Designing a nanobody against a HicB family protein

The target was a bacterial HicB family protein.

Target sequence: MKLNLQNVVWKEGRHYVAQCLNVDVASFGNTKKNALENLAEALELYFEDKKSARPVKVSAPTIVTHRFSHA

Starting nanobody, numbered sequentially rather than by an antibody scheme: DVQLVESGGGLVQPGGSLRLSCAASGRTSRTPVMGWFRQAPGKEREFVVAIVRRSGTKDAVSLEGRFTISRDNAKNTVYLQINSLRPEDTAVYYCASATVPRGRGFYQPSGYDYWGQGTLVTVSS

A model of the two together, with the target as the first chain:
């Protein structure tokens, strides 16, 4: 079975974090490429353990900034 | 099933260095993420460092540059190197591992499935 998964990668300090949008799986690395490769490994393990998993369909993901204040 | 045993804690002076070890056994091929947390008296467990085991030390995330993580594949062991020790580093240090990280749970204790018993580090003059 072939799955089209949508991943987001961003920088945090000196490392990158990669998050899948369709299942709650993430990973990290010291480059974008490494973070995405590590995410791919995590996804393989996830689906191996959860053969009945159904990824959520995600349409038009958008990044929106909210300036938040708290006490 | 994964078992984790920490070692290497002890009393050190400020400015010193210490290397902690975490020996892993069991189904370690199923836990690609390993991390270190610490807990000072009266505080919650705090993220220190994590590594994706598959890619060596390059794919690590640390609280700050004084903390580095590495591994020895032959011994199935990860190491936490703590440099420029400060009294604020006094805590019990825990090794942890996770089968599949969820969300940004690799920063949080709840994201880890297996834990060691901890090793105490005391930094005092």
């Amino acid at each position: 079975m072939k799955l089209n998964l949508q991943n987001v990668v961003w920088k945090e300090g000196r490392h990158y974090v990669a998050q899948c949008l369709n299942v709650d799986v993430a990973s990290f690395g010291n480059t974008k490429k490494n973070a995405l490769e590590n995410l791919a490994e995590a996804l393989e393990l996830y689906f191996e353990d959860k053969k009945s998993a159904r990824p959520v369909k995600v349409s038009a993901p958008t990044i929106v900034t909210h300036r938040f204040s708290h006490a | 099933d994964v078992q984790l045993v920490e070692s290497g804690g002890g009393l050190v002076q400020p400015g010193g260095s210490l290397r902690l070890s975490c020996a892993a056994s069991g189904r370690t091929s199923r836990t690609p993420v390993m991390g270190w947390f610490r807990q000072a008296p009266g505080k919650e467990r705090e993220f220190v460092v994590a590594i994706v085991r598959r890619s060596g030390t390059k794919d690590a995330v640390s609280l700050e540059g004084r903390f580095t993580i590495s591994r020895d594949n032959a011994k199935n062991t990860v190491y936490l190197q703590i440099n420029s020790l400060r009294p604020e580093d006094t805590a019990v240090y825990y090794c942890a591992s996770a089968t599949v990280p969820r969300g940004r749970g690799f920063y949080q204790p709840s994201g880890y499935d297996y834990w060691g018993q901890g090793t105490l580090v005391t930094v005092s003059s």

All structures and outcomes described here came from computation, and none was measured.

1. The first candidate carried P101T/G103Q in the binder's CDR3. P101 had made a backbone-to-backbone hydrogen bond with target A26, and the G103 backbone had bonded to target D24. It seemed from the prediction that the pair left affinity about where it was. T101 still bonded to the A26 backbone, while Q103 kept the D24 bond and leaned on target Q19. Preserving these bonds probably made the replacements tolerable. The starting design remained the parent sequence.

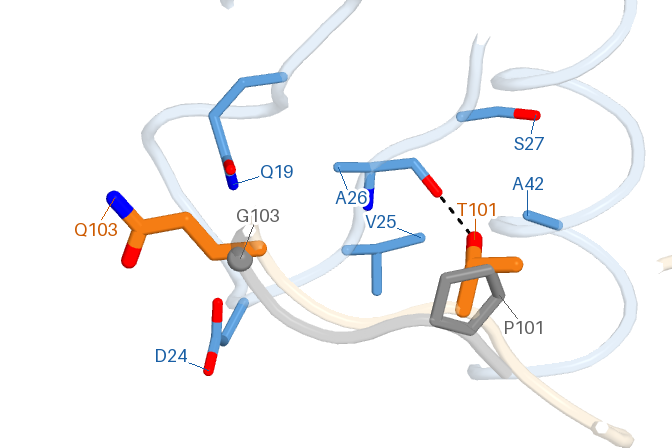
P101T/G103Q near target Q19, D24 and A26, with old side chains in gray, new ones in orange and target residues in blue. Each close-up shows one of several predicted models, with close polar atoms joined by dashes; the text follows the consensus of the predictions, so the two can differ.

2. D59S shortened a CDR2 aspartate that had rested against target G29 and N34 and hydrogen-bonded to N34, N38 and the N30 backbone. Binding was computed to be weaker, and the parent sequence was kept. The candidate could not be placed reliably on the target. Serine may have been too short to reach the same polar partners.

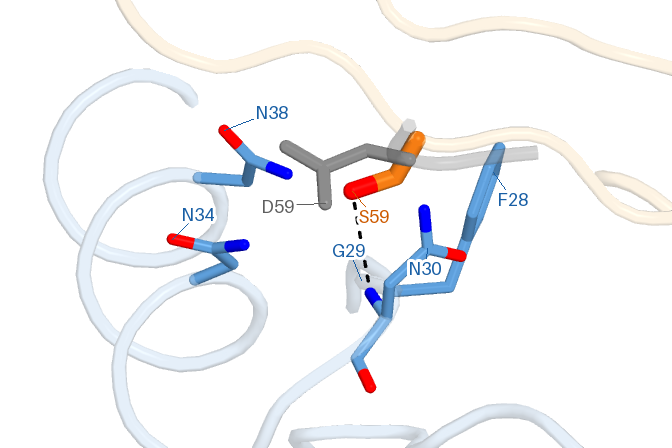
D59S beside target G29, N30, N34 and N38.

3. V33L enlarged a CDR1 side chain lying against target F28. Following V33L, the target was expected to be bound about as well as by the parent sequence, which stayed. Leucine also met F28, suggesting that either aliphatic residue suited the ring. Elsewhere, binder R54 switched its salt bridge from target E41 to E37, and binder K58 lost its bond to target N30.

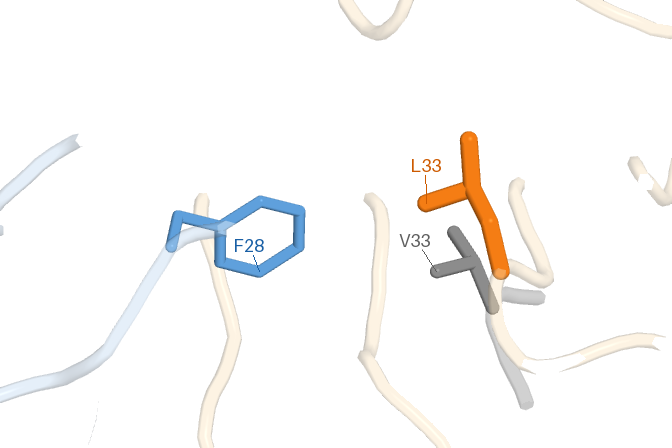
V33L beside target F28.

4. D59M/R102G replaced both the CDR2 aspartate bonded to target N30, N34 and N38 and a CDR3 arginine that grazed target D24. Set against the parent sequence, this candidate was predicted to bind more weakly and was dropped. No dependable binding arrangement emerged. Methionine could hardly reproduce a carboxylate's hydrogen bonds, a reading consistent with D59S, although R102G may also have contributed.

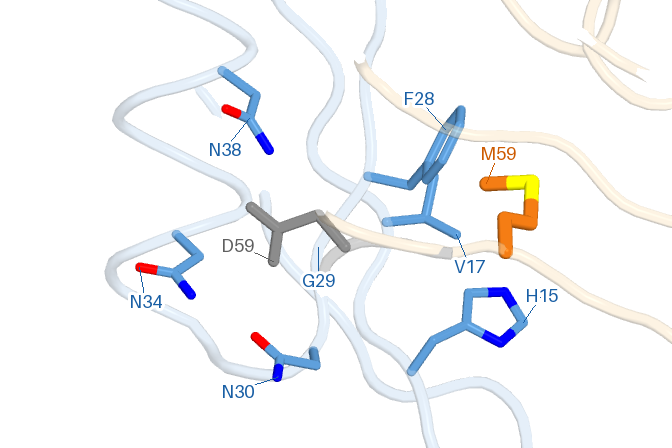
D59M, with the candidate laid onto the earlier design's pose, near target F28, N30, N34 and N38.

5. Consider K58A, at a CDR2 lysine whose backbone had bonded to target N30. Relative to the parent sequence, predicted affinity was raised. A58 nestled against target H15 and F28, and the loop's contacts shifted: the binder's backbone now bonded to target N34 and N38 at S55, and to N30 at T57. Binder D59 let go of target G29 and N30, and binder R54 lost its salt bridge to target E41. A small nonpolar side chain perhaps let the loop settle better beside the aromatic rings. K58A entered the parent sequence.

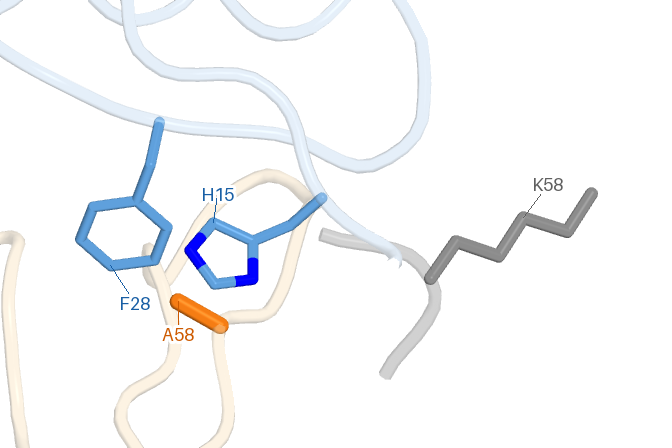
K58A, with the old binder laid onto the new pose, beside target H15 and F28.

6. Y107E replaced a CDR3 tyrosine that both touched and hydrogen-bonded to target E12 and H15. The modelling suggested that this left affinity far lower, so the parent sequence stood. The new carboxylate lay close to that of target E12, and the backbone bonds from binder S55 and T57 disappeared. Repulsion between like charges, added to loss of the ring, was the likely cause.

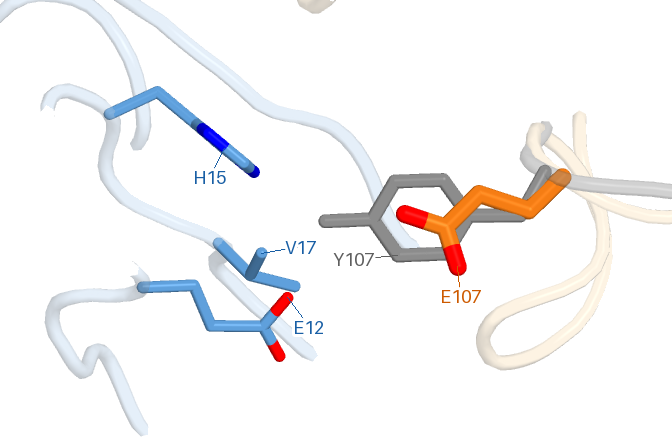
Y107E near target E12, H15 and V17.

7. R54G removed a CDR2 side chain in only light contact with target E37, N38 and E41. The computation gave weaker binding, and the candidate was set aside. G54 merely brushed N38, while binder R102 lost a salt bridge with target D24. The local contacts explained little; glycine may have loosened the loop, or the positive charge may have helped near the acidic helix.

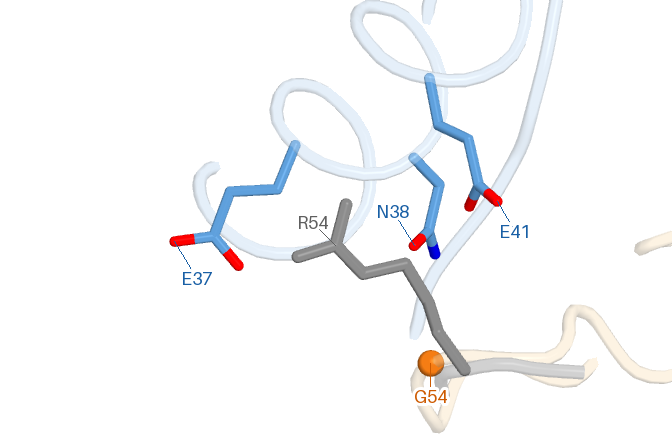
R54G facing target E37, N38 and E41.

8. A50W put tryptophan in place of a CDR2 alanine that sat against target F28. After this replacement, the target was predicted to be bound far worse than by the parent sequence, which was retained. The binder's placement became uncertain. A space suited to a methyl group probably could not take an indole without disturbing its surroundings.

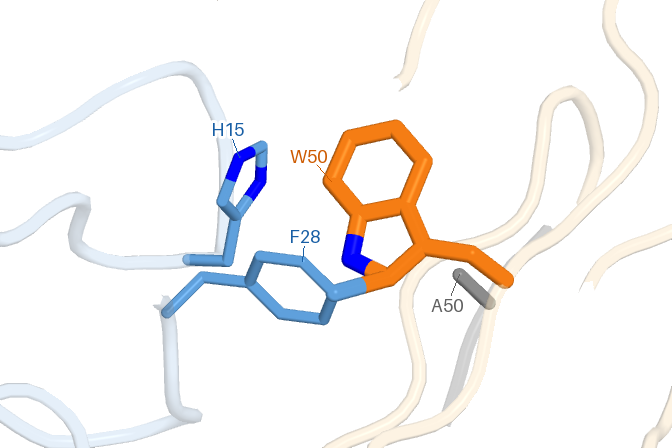
A50W beside target H15 and F28.

9. I51D/R104F altered a CDR2 isoleucine that scarcely reached target F28 and a CDR3 arginine salt-bridged to target E12. Versus the parent sequence, the candidate bound far more weakly in the prediction and was discarded. There was no trustworthy complex to inspect. Removing the charge partner of E12 could have hurt, as could putting aspartate at a position that usually faces the nanobody's core; the effects were not separated.

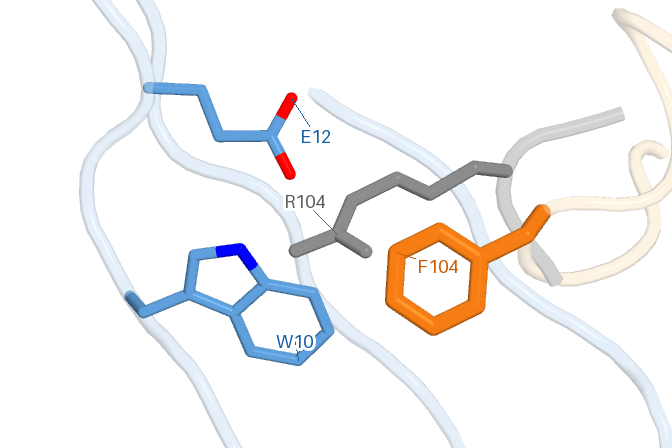
R104F near target W10 and E12.

10. Take V52T/G103Y. In CDR2, V52 had lain against target F28 and N38; in CDR3, G103 had offered a backbone bond to target D24. Modelled affinity rose above that of the parent sequence. T52 kept valine's packing and added a hydrogen bond to N38, while Y103 spread over target W10, E12 and V17 and bonded to E12. Binder P101 also gained packing with target A26 and A42. Both new side chains paired nonpolar surface with a hydroxyl, which plausibly suited these mixed patches, but neither could be credited alone. Both were carried forward.

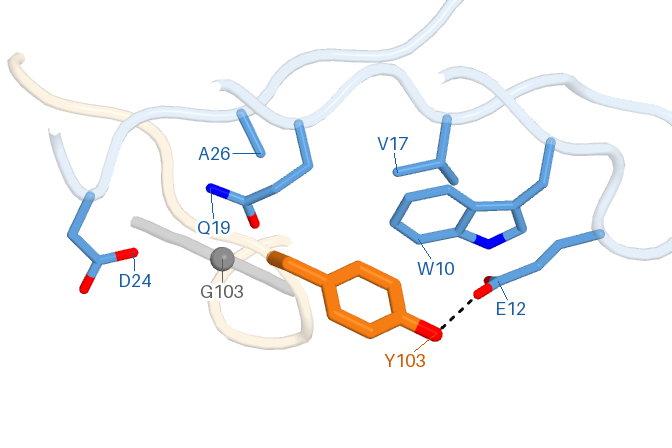
G103Y among target W10, E12, V17 and D24.

11. V100I added a methyl group to a CDR3 residue touching target Y46. It appeared to leave predicted affinity essentially unchanged, and valine was kept. I100 met the same tyrosine and found no new partner, which may explain why the extra carbon brought nothing.

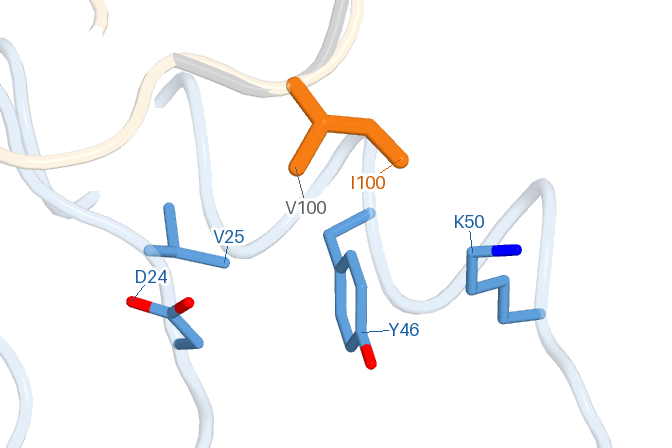
V100I near target V25, Y46 and K50.

12. V33H introduced an imidazole where the CDR1 valine had contacted target F28. Much weaker binding was computed, and the parent sequence stayed. H33 lay against target S27 and hydrogen-bonded to it, giving up F28; binder P101 also lost its packing with target A26. Together with V33L, this suggested that nonpolar contact with F28 was worth more than a new polar bond.

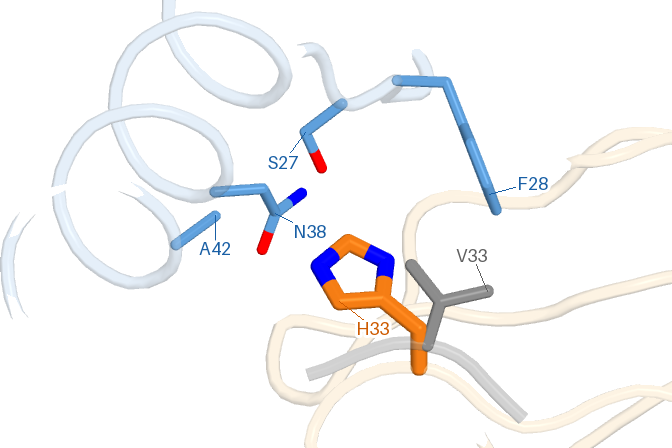
V33H near target S27, F28, N38 and A42.

13. P101G removed the CDR3 proline ring that fitted against target A26 and A42, next to its backbone bond with A26. Following P101G, the target was expected to be held far less well than by the parent sequence, so proline remained. Glycine kept the backbone bond but lost the packing, and binder F106 parted from target V17. The hydrogen bond alone was apparently insufficient without a side chain to fill space and restrain the loop.

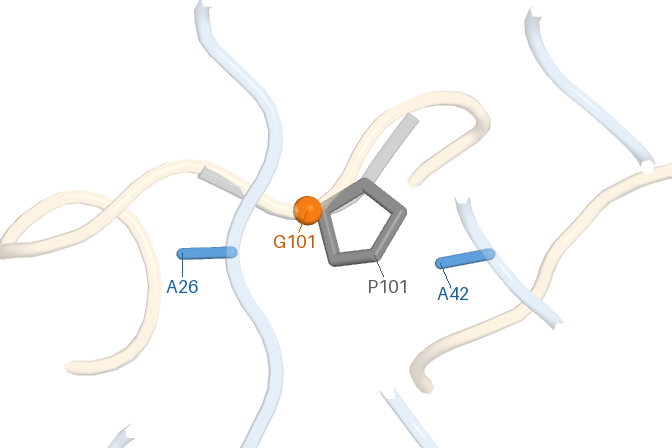
P101G beside target A26 and A42.

14. A50W was tried again, now with T52 and Y103 present and the CDR2 alanine still against target F28. Compared with the parent sequence, this candidate was predicted to bind far more weakly and was not kept. W50 reached target H15 and F28, but binder A58 lost H15 and binder T57 lost its bond to target N30. The indole seemingly gained its contacts by displacing its neighbours.

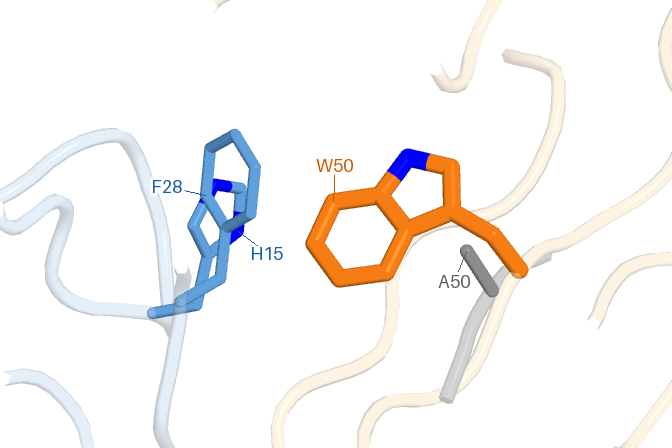
A50W in the later parent sequence, with target H15 and F28.

15. Consider R30Y in CDR1, where arginine had formed salt bridges with target E48 and D49, touched L45 and bonded to its backbone. Predicted affinity was neither clearly raised nor lowered, and the parent sequence was unchanged. Y30 rested on L45 and hydrogen-bonded to D49, while the binder's R54 backbone gained bonds to target N34 and N38. These contacts may have offset the lost salt bridges.

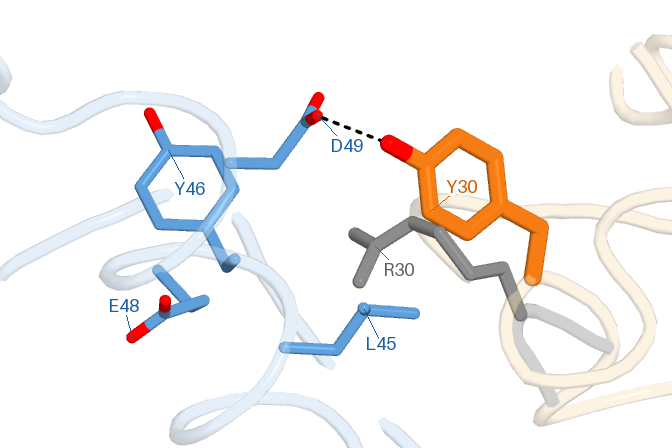
R30Y alongside target L45, E48 and D49.

16. P101V exchanged the CDR3 proline at target A26 and A42 for a branched residue. This seemed to leave computed affinity lower, and it was not adopted. Valine retained the bond and packing with A26 but missed A42, and binder F106 lost contact with target A26 and S27. Proline's shape probably fitted this loop best. Threonine had been tolerated earlier, but alongside G103Q and before proline had acquired its packing.

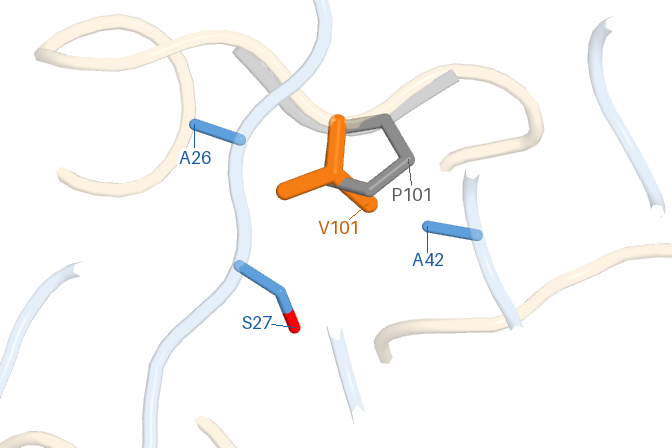
P101V near target A26, S27 and A42.

17. F106W enlarged a CDR3 ring that covered target V17, A26, S27 and F28. The calculation returned tighter binding. W106 covered the same strand residues, and the binder's R54 backbone gained bonds to target N34 and N38, although some CDR2 contacts lapsed, including binder A50 with target F28 and binder A58 with target H15. The broader indole may have filled this surface more completely. F106W joined the parent sequence.

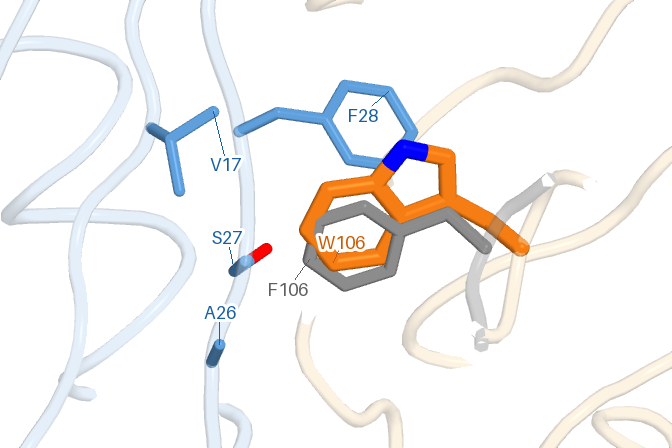
F106W over target V17, A26, S27 and F28.

18. R53G stripped the side chain from a CDR2 arginine that only skimmed target N38 and E41. With this replacement, the target was predicted to be bound about as well as by the parent sequence, which was kept. G53 skimmed the same residues, so the arginine had probably contributed little.

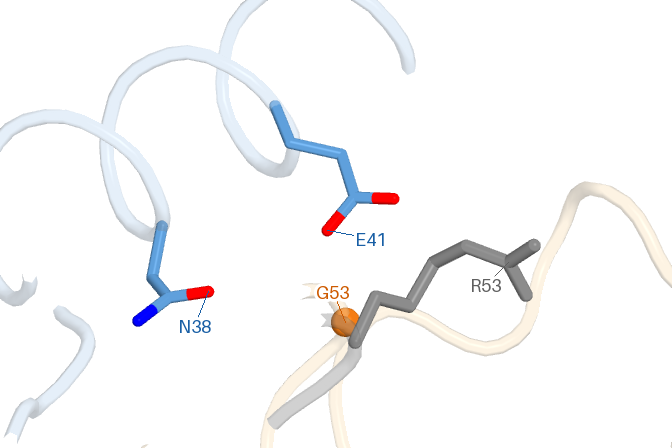
R53G near target N38 and E41.

19. G56L/V100F changed a CDR2 glycine loosely adjoining target F28 to N30, N34 and N38, together with the CDR3 valine on target Y46. Against the parent sequence, the candidate was modelled as the weaker binder and was dropped. F100 reached target L45, Y46, D49 and K50, but L56 found no stable contact, and binder R54 and S55 lost their backbone bonds to the target. Leucine may have distorted a turn that relied on glycine, though a cost from V100F could not be excluded.

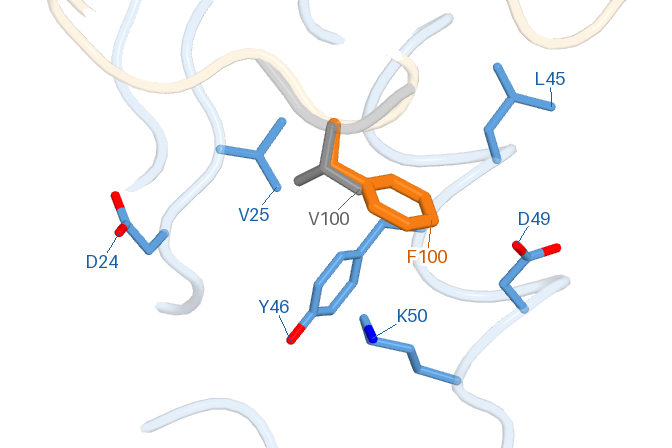
V100F among target L45, Y46, D49 and K50.

The best design overall carried V52T/K58A/G103Y/F106W. It was predicted to bind far better than the starting nanobody, with a confidently modelled interface.

Final sequence: DVQLVESGGGLVQPGGSLRLSCAASGRTSRTPVMGWFRQAPGKEREFVVAITRRSGTADAVSLEGRFTISRDNAKNTVYLQINSLRPEDTAVYYCASATVPRYRGWYQPSGYDYWGQGTLVTVSS

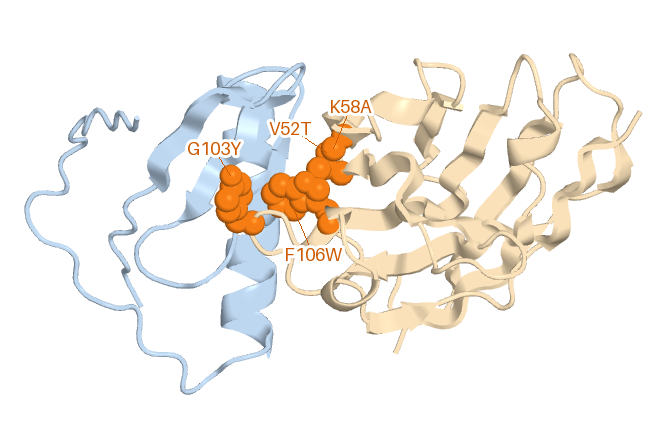
The whole final complex, with the target in pale blue, the binder in pale orange and side chains that differ from the start as orange spheres.

Taken together, the predictions favored a binder that covered the target's strands with CDR3 rings: tryptophan at 106 over target V17 and A26 to F28, proline at 101 against target A26 and A42, and tyrosine at 107 bonded to target H15. Target E12 was met by the hydroxyl of binder Y103 and the positive charge of binder R104. Around target F28, the preferred binder residues were modest in size: valine or leucine at 33, alanine at 50 and 58, and threonine at 52, whose benefit was seen only jointly with Y103. In CDR2, the predictions also favored keeping R54 and D59, along with backbone bonds to the target's asparagines.

There was more latitude along the target's helix, where binder position 30 accepted tyrosine, 53 glycine and 100 isoleucine. The predictions argued against an acidic side chain near target E12 and, in the binder, against great bulk at 50, histidine at 33, and glycine or valine at 101. They also disfavored the pairs I51D/R104F and G56L/V100F.